# Design review: a minibinder against a bacterial DUF4406 domain-containing protein

The starting design is a 93-residue minibinder that rests two helices and its C-terminal tail against a bacterial DUF4406 domain-containing protein. All structures and binding outcomes here come from computation, not from experiment.

Target sequence: MRVLDKLVYICHQYGGEDENKKRVTNLVKNLVQAYPNYCFLSPIHATGFFYHDISYERGMEHCLTLLDLCDEMWLFGNKSMSKGCMIEKDYCERYKIPVVDRGEYIE

Starting binder sequence: MSLAEKLAEMILQAYDEHDAELFAEIEKEVKEAVEKNLLSEKDKKILKEALEKGQSRIAYLSYKGDPVADEIWEIIVKILQLISGGKEKANLY

Modelled complex:
């Protein structure tokens, strides 16, 4: 039994860049106001601080493990230029995790 | 059939055949078309949609160590940059 209705995975480009983390911070702050019954999980905030400390492959294993816990994934940003976002999208397609494409966001 | 529609069909064929050499030919044709200003914004959208149809699978295969997928991924990113005017950055994550 969950306290909130859904756990939503935030798929957004990162590349180890603080600007992307900042964009996701502001985005999620808006989302929690707009969707008070949803919980949002940002892999950038959960795993980003060790992005440079482990291999890319290990970083993706952390992200996909977190994604497995979520009810659905929401796509933000310029996802087609992010290999990580595309790996996550393929994962959702293979394991039937709903994907909601929020398009290229405007701040 | 327009140039953009022909190139989009070649993209889908290149995905189906897992053919990095065909993607390289497509990149060359897109580069020439952009340089000659032959692609409208509608045409660029057609190409972007075709590139995106197989992109997630290519990313997965590249992640699993497929060297052909590595090469295809790099070419797809180059084509996307060409049709966007080179303003977008590739990210791993």
């Amino acid at each position: 039994m969950r306290v909130l209705d859904k756990l939503v995975y935030i798929c957004h480009q990162y590349g180890g860049e603080d600007e992307n983390k900042k964009r996701v911070t502001n985005l999620v702050k808006n989302l929690v106001q707009a969707y008070p019954n949803y919980c949002f999980l940002s892999p950038i905030h959960a795993t980003g601080f060790f992005y440079h400390d482990i291999s890319y492959e290990r970083g993706m294993e952390h992200c996909l493990t977190l994604l497995d816990l979520c009810d659905e994934m929401w796509l933000f940003g310029n996802k087609s230029m992010s290999k990580g976002c595309m790996i996550e999208k393929d994962y959702c397609e293979r394991y039937k995790i709903p994907v909601v494409d929020r398009g290229e966001y405007i701040e | 059939m327009s140039l953009a529609e022909k190139l989009a069909e070649m993209i889908l064929q290149a995905y189906d055949e897992h053919d990095a050499e065909l993607f390289a030919e497509i990149e060359k044709e897109v580069k020439e078309a952009v340089e000659k200003n032959l692609l409208s914004e509608k045409d660029k959208k057609i190409l972007k949609e075709a590139l995106e149809k197989g992109q997630s699978r290519i990313a997965y295969l590249s992640y699993k160590g497929d060297p052909v997928a590595d090469e295809i991924w790099e070419i797809i990113v180059k084509i996307l940059q060409l049709i966007s005017g080179g303003k977008e950055k590739a990210n791993l994550y």

Target residues are always marked as such; all others belong to the binder. On helix 3, Gln55, Ser56 and Ala59 gather around target Met86, Arg57 forms a salt bridge with target Asp90, and Tyr60 lies against the same aspartate. Tyr63 covers target Glu57, Met60 and Ile87. On helix 4, Trp73 meets target Ser82, Lys83 and Met86, while Val77, Leu80 and Gln81 flank target Met81. The tail ends in Asn91, Leu92 and Tyr93, which make backbone hydrogen bonds with target Met81, Lys83, Gly84 and Tyr14.

## 1. Ala90Pro and Tyr93Ser

With Ala90Pro and Tyr93Ser in the tail, the binder is predicted to bind more tightly, and this variant becomes the running best. Pro90 rests on target Met81, which alanine only grazed. Ser93 gives up tyrosine's broad packing, including that on target Tyr51, Tyr56 and Met60, but keeps the backbone bond to target Tyr14 and adds hydrogen bonds to target Gly15 and Ser82. A stiffer, better anchored tail may outweigh the lost packing, though neither substitution is tested alone.

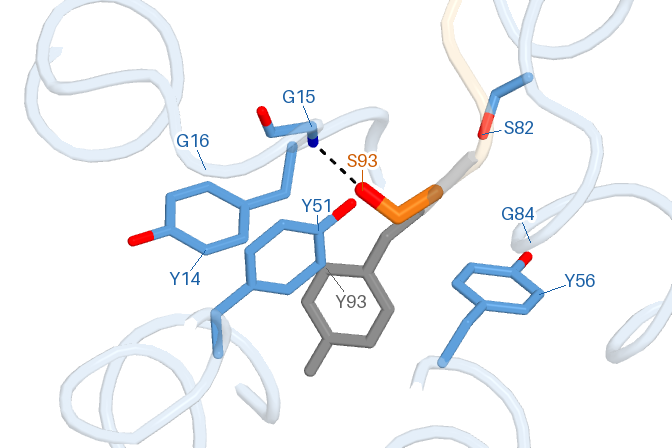
Tyr93Ser, with the old side chain in gray, the new one in orange and target residues, including Tyr14, Gly15, Tyr51 and Ser82, in blue. Only one of the repeated predictions is pictured each time, with dashes for its possible hydrogen bonds; the text follows the consensus of the predictions, so the two can differ.

## 2. Lys48Asp and Leu92Val

The variant carrying Lys48Asp and Leu92Val is predicted to bind more weakly. Position 48, on helix 3, has no stable target contact with either side chain. Leu92 lies against target Tyr56 and Lys83, with its backbone bonded to target Tyr56 and Gly84. Valine only brushes this area, and Ser93 loses its bond to target Tyr14. The shorter, β-branched side chain may unseat the tail.

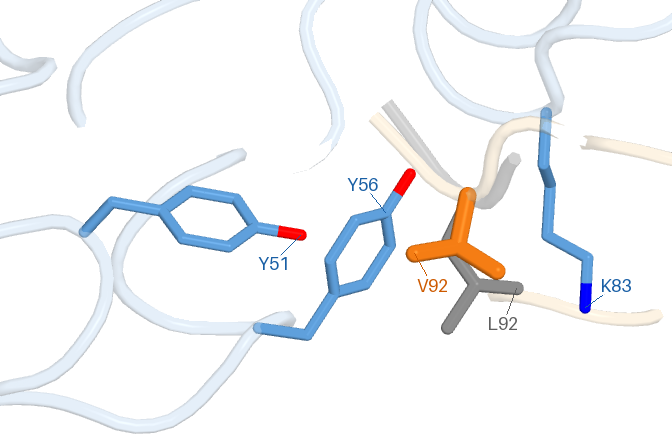
Leu92Val beside target Tyr51, Tyr56 and Lys83.

## 3. Gln55Phe and Asn91Gln

Gln55Phe and Asn91Gln give a design predicted to bind far more weakly, with no reliable placement on the target. Phenylalanine cannot make the side-chain hydrogen bond that Gln55 offers the backbone of target Ser80. Glutamine at 91 alters a residue whose backbone pairs with target Met81 and Lys83. Either could matter, but there are no new contacts to tell them apart.

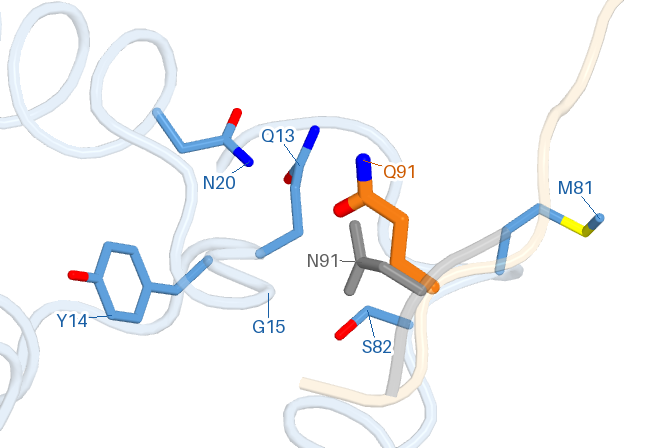
Asn91Gln among target Gln13, Gly15, Met81 and Ser82.

## 4. Leu92Tyr

Leu92Tyr alone weakens predicted binding. Tyrosine loses leucine's contacts with target Tyr56, Lys83 and Gly84 and merely skims target Tyr51. Both neighbors also lose backbone bonds, Asn91 to target Lys83 and Ser93 to target Tyr14, which suggests that the ring fits poorly when the tail lies close against the target.

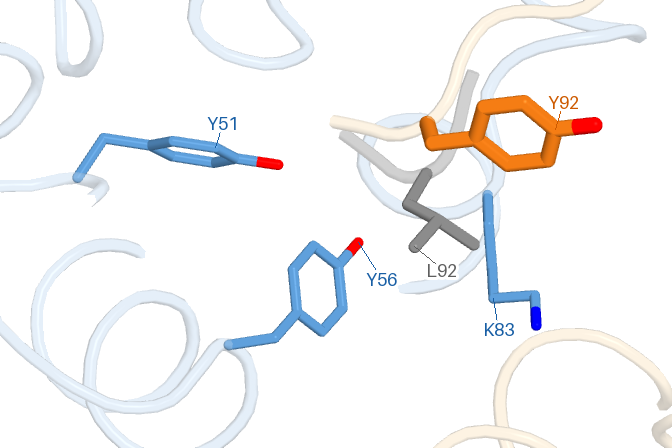
Leu92Tyr with target Tyr51, Tyr56 and Lys83.

## 5. Trp73Phe and Asn91Asp

After Trp73Phe and Asn91Asp, the binder is predicted to bind much more weakly. The smaller ring at 73 still meets target Lys83 and Met86 but no longer reaches target Ser82. Asp91 holds no lasting contact, whereas asparagine touched target Gln13 and Gly15 and paired with the target backbone. Ser93 also loses its bond to target Tyr14. A negative charge may be unwelcome near target Glu17, although the smaller ring could share the cost.

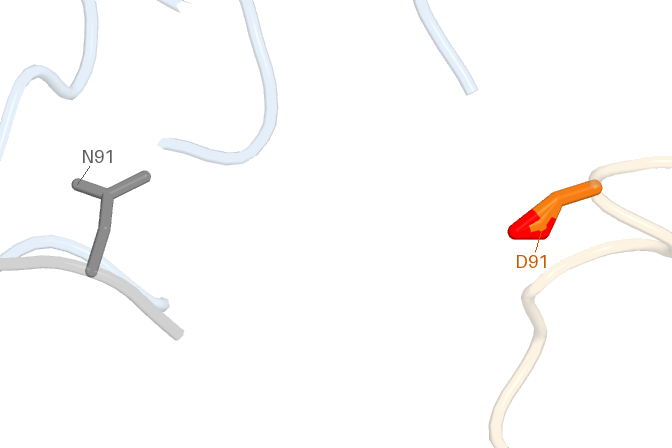
Asn91Asp, with the old binder laid onto the new pose and no target residue near enough to draw.

## 6. Leu92Trp

The Leu92Trp variant is predicted to bind more weakly. Tryptophan makes only glancing contact with target Gly15 and Tyr51, replacing leucine's packing and backbone bonds. Farther away, Ala59 leaves target Ile87 and Glu88 loses its hydrogen bond to target Asn78. Since smaller and larger replacements both lose leucine's contacts, shape seems to matter more here than hydrophobic area.

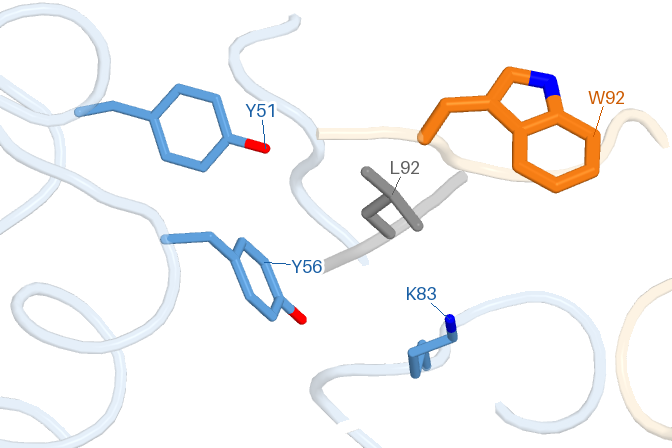
Leu92Trp near target Tyr51, Tyr56 and Lys83.

## 7. Glu52Gln and Tyr60Leu

Pairing Glu52Gln with Tyr60Leu on helix 3 weakens predicted binding sharply, and no dependable complex emerges. In the running best, Glu52 hydrogen-bonds to target Ser80, and Tyr60 lies across target Asp90 and Arg94. Glutamine can still form such a bond, whereas leucine lacks the flat ring and polar tip that suit a charged surface. Tyr60Leu is thus the likelier cause, though it is not isolated.

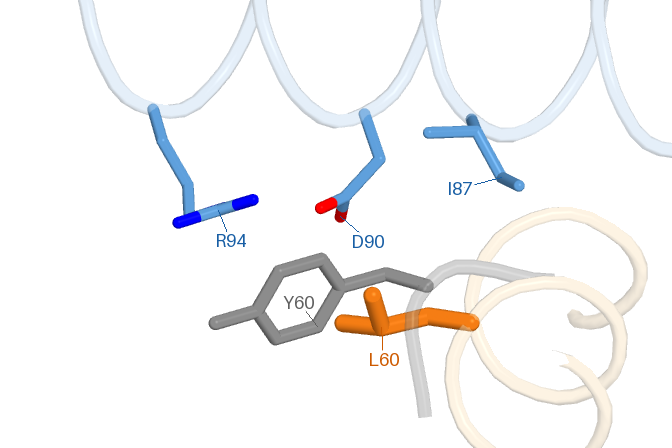
Tyr60Leu beside target Ile87, Asp90 and Arg94.

## 8. Gln81Lys

With Gln81Lys on helix 4, the design is predicted to bind more weakly. Lysine lies against target Met81 just as glutamine does, and the one contact lost is in the tail, between the backbones of Ser93 and target Tyr14. The local contacts do not explain the result.

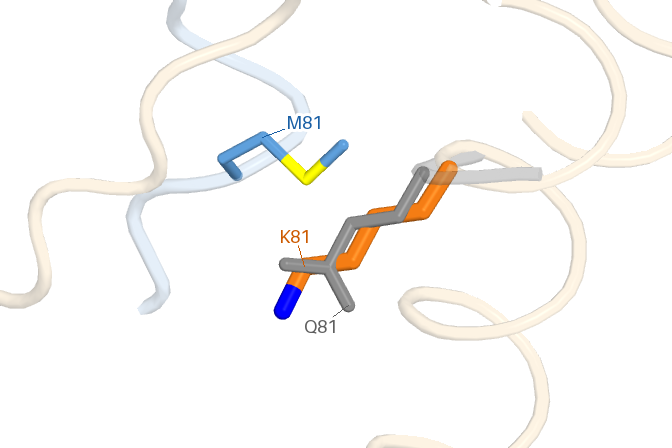
Gln81Lys next to target Met81.

## 9. Ala59Asp and Lys89Leu

Ala59Asp and Lys89Leu yield a variant predicted to bind far more weakly, and its position on the target is uncertain. Ala59 fits against target Met86 and Ile87, so aspartate would probably force a charge into a snug hydrophobic site. Binder Lys89 scarcely reaches target Met81, making its replacement the less likely cause.

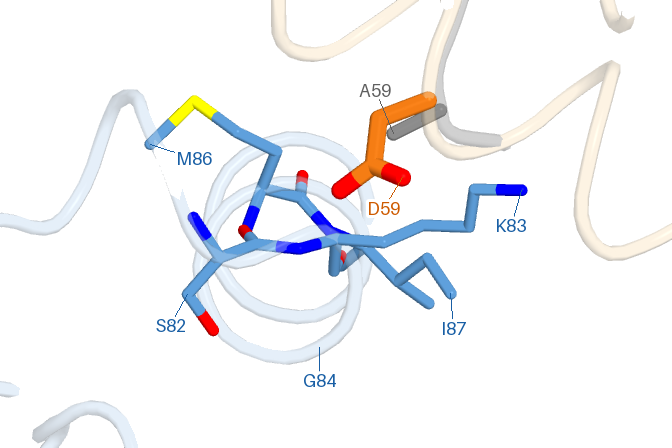
Ala59Asp, with the variant laid onto the earlier design's pose, near target Lys83, Met86 and Ile87.

## 10. Gln55Asn and Glu88Leu

The variant with Gln55Asn and Glu88Leu is predicted to bind more tightly, and both substitutions carry forward. Asn55 keeps the hydrogen bond to the backbone of target Ser80 and the packing on target Met86. Leu88 gives up glutamate's hydrogen bond to target Asn78 and makes only light contact. Trp73 gains target Met81, but Val77 loses it, and Ser56 and Ala59 lose their contacts with target Glu93 and Ile87, respectively. These shifts offer no clear reason for the gain.

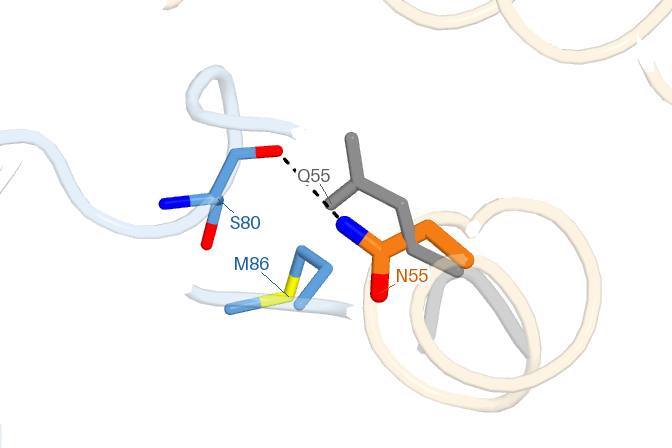
Gln55Asn with target Ser80 and Met86.

## 11. Tyr60Ile and Gln81Ile

Tyr60Ile together with Gln81Ile causes a large drop in predicted binding and leaves no trustworthy pose. The original residues lie against target Asp90 and Arg94, and target Met81, respectively. Isoleucine is β-branched and wholly nonpolar, so it may reproduce neither contact. Losing the Tyr60 ring again accompanies a steep decline, but again alongside another substitution.

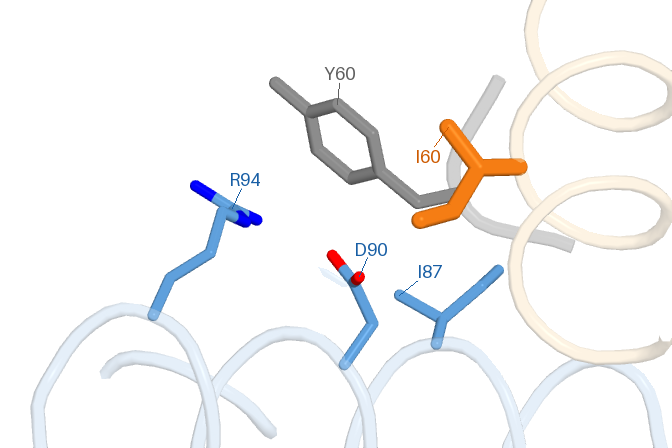
Tyr60Ile near target Ile87, Asp90 and Arg94.

## 12. Leu88Phe and Leu92Tyr

With Leu88Phe and Leu92Tyr, predicted binding is about the same, so the running best stands. Phe88 settles on target Asn78 and Met81, Ser56 regains its bond to target Glu93, and Tyr92 just brushes target Tyr51. Unlike in variant 4, Leu92 is already loosely seated in the running best. Tyrosine may therefore have less to disrupt, or Phe88 may offset its cost.

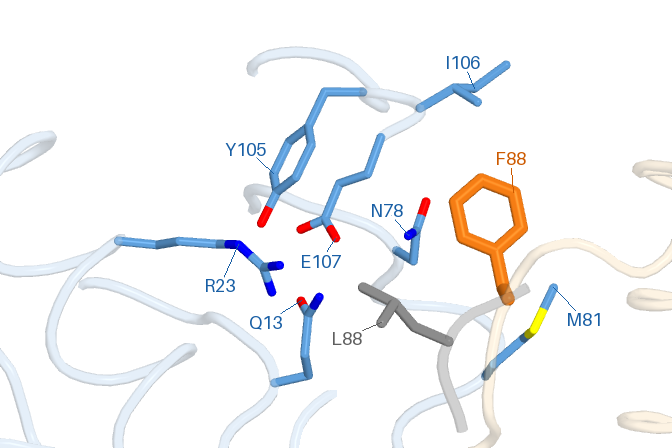
Leu88Phe among target residues including Gln13, Arg23, Asn78 and Met81.

## 13. Glu52Gln and Arg57Tyr

Glu52Gln and Arg57Tyr produce a binder predicted to bind more weakly. Gln52 retains the hydrogen bond to target Ser80 but not the packing. Tyr57 hardly engages target Asp90 or Arg94, removing both arginine's salt bridge to the former and its like-charge approach to the latter. The salt bridge may be worth more than the relief from repulsion.

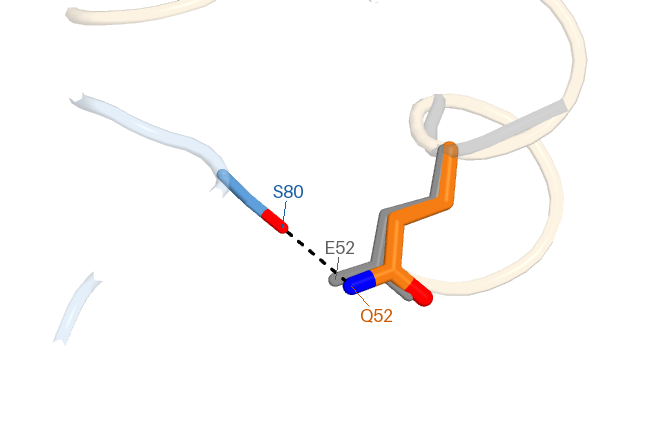
Glu52Gln beside target Ser80.

## 14. Tyr63Phe and Leu88Arg

Tyr63Phe and Leu88Arg leave predicted binding essentially unchanged, and neither is kept. Phe63 covers target Glu57, Met60 and Ile87 as tyrosine does, suggesting that the ring matters more than the hydroxyl. Arg88 trades leucine's light contacts for a positive charge near target Arg23, while Ser56 recovers its bond to target Glu93. These effects may be small or may cancel.

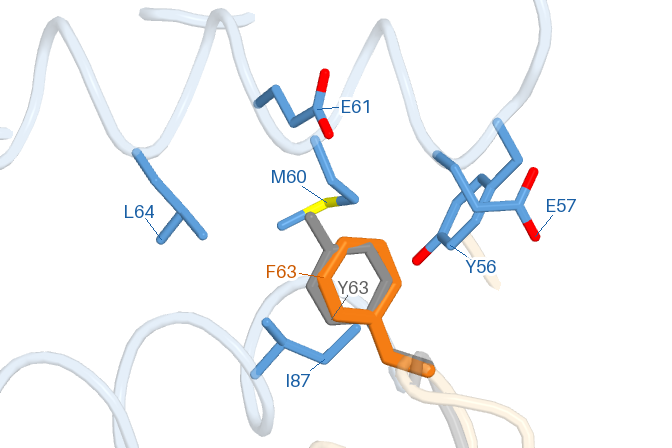
Tyr63Phe with target Glu57, Met60, Leu64 and Ile87.

## 15. Val77Met and Asn91Phe

Carrying Val77Met and Asn91Phe, the design is predicted to bind more tightly and becomes the running best. The longer Met77 reaches target Met81, which valine only grazed. Asn91 had retained just its packing on target Gln13; Phe91 lies against target Gln13, Glu17 and Ser82 and restores backbone bonds to target Met81 and Lys83.

Leu92 and Ser93 also regain backbone bonds to target Gly84 and Tyr14, and binder Lys89 forms a salt bridge with target Glu17. The ring plausibly seats the whole tail, though its share cannot be separated from methionine's.

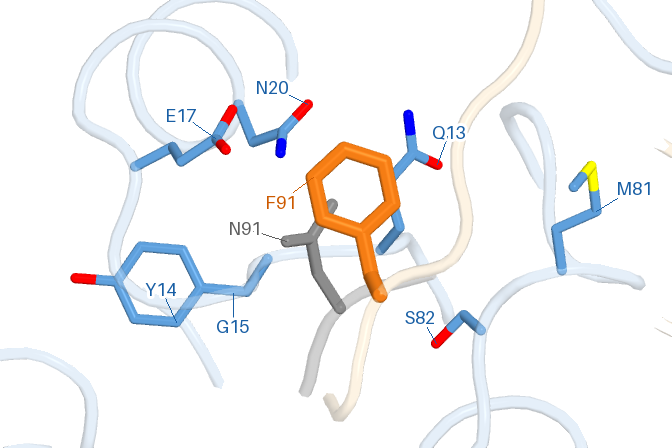
Asn91Phe among target Gln13, Glu17, Met81 and Ser82.

## 16. Lys48Asn and Tyr63Phe

The Lys48Asn and Tyr63Phe variant is predicted to bind about as tightly as the running best and is not adopted. Lys48 now has a salt bridge with target Glu104, which asparagine loses, and Asn55 loses its bond to target Ser80. Phe63 again preserves the ring's packing. Neither that salt bridge nor the Tyr63 hydroxyl appears essential.

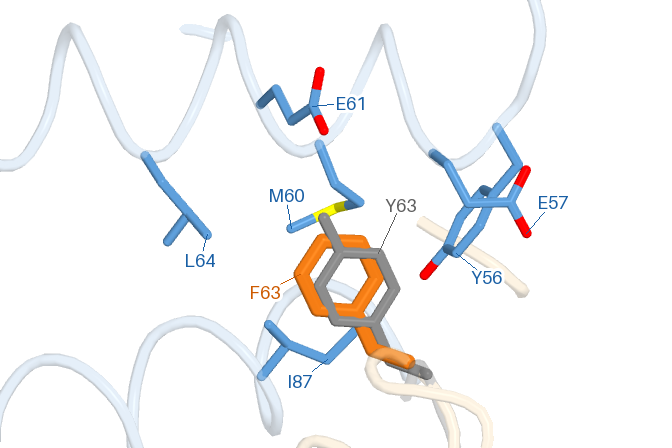
Tyr63Phe beside target Glu57, Met60, Glu61 and Ile87.

## 17. Leu80Phe

Leu80Phe, on helix 4, gives a variant predicted to bind more tightly, and it is kept. Both side chains lie against target Ser80 and Met81. The gain belongs to this substitution alone, and since no new partner appears, the broader ring may simply cover the same patch more fully.

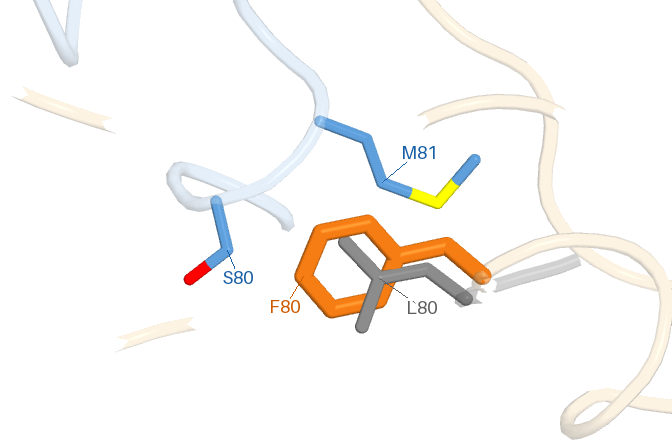
Leu80Phe next to target Ser80 and Met81.

## 18. Tyr63Lys and Leu92Asn

With Tyr63Lys and Leu92Asn, the binder is predicted to bind far more weakly and cannot be placed with confidence. Lysine replaces the ring over target Met60 and Ile87 with a flexible, charged chain. Asparagine removes the nonpolar side chain lying against target Tyr56 and Lys83. Lost packing at either site could be responsible, and any attraction to target Glu57 seems insufficient to compensate.

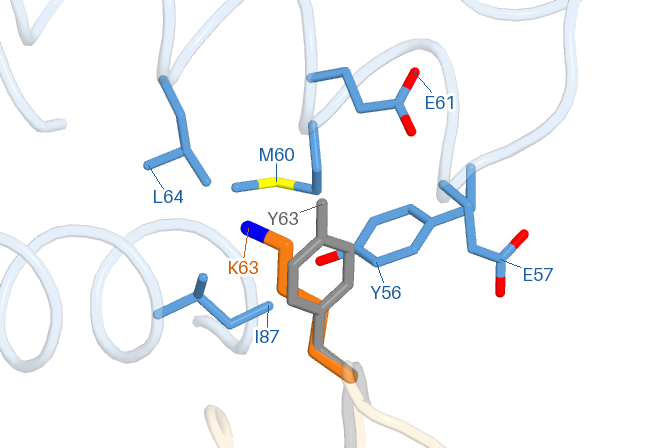
Tyr63Lys, with the variant laid onto the earlier design's pose, near target Glu57, Met60 and Ile87.

## The final design

Variant 17 is the overall best and is predicted to bind far more tightly than the starting design. It carries Gln55Asn, Val77Met, Leu80Phe, Glu88Leu, Ala90Pro, Asn91Phe and Tyr93Ser, and its interface is modelled with confidence.

Final binder sequence: MSLAEKLAEMILQAYDEHDAELFAEIEKEVKEAVEKNLLSEKDKKILKEALEKGNSRIAYLSYKGDPVADEIWEIIMKIFQLISGGKLKPFLS

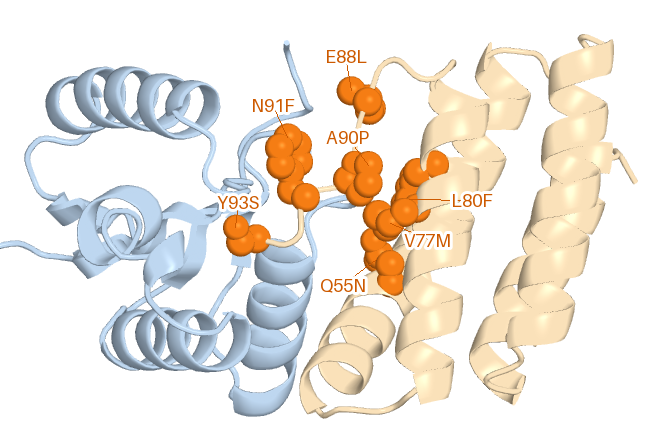
The whole final complex, with the target in pale blue, the binder in pale orange and side chains that differ from the start as orange spheres.

## What this target wants from a binder

The predictions favor hydrophobic cover around target Met81, supplied by Met77, Phe80, Leu88 and Pro90, although only Phe80 has an isolated benefit. They also favor a tail whose backbone pairs with target Tyr14, Met81, Lys83 and Gly84. The best arrangement has an aromatic ring at 91, leucine at 92 and a small polar residue at 93.

On the helices, the favored pattern surrounds target Met86 with an amide at 55, small residues at 56 and 59, and tryptophan at 73. It keeps Arg57 and Tyr60 against target Asp90, and tyrosine or phenylalanine at 63 over target Met60 and Ile87. Positions 48 and 88 look more tolerant.

The predictions argue against lysine at 81 and against large rings at 92 when the tail is closely seated. On the less certain evidence of paired substitutions, they also discourage aspartate at 59, aliphatic residues at 60, lysine at 63, aspartate or glutamine at 91, and phenylalanine at 55 or 73.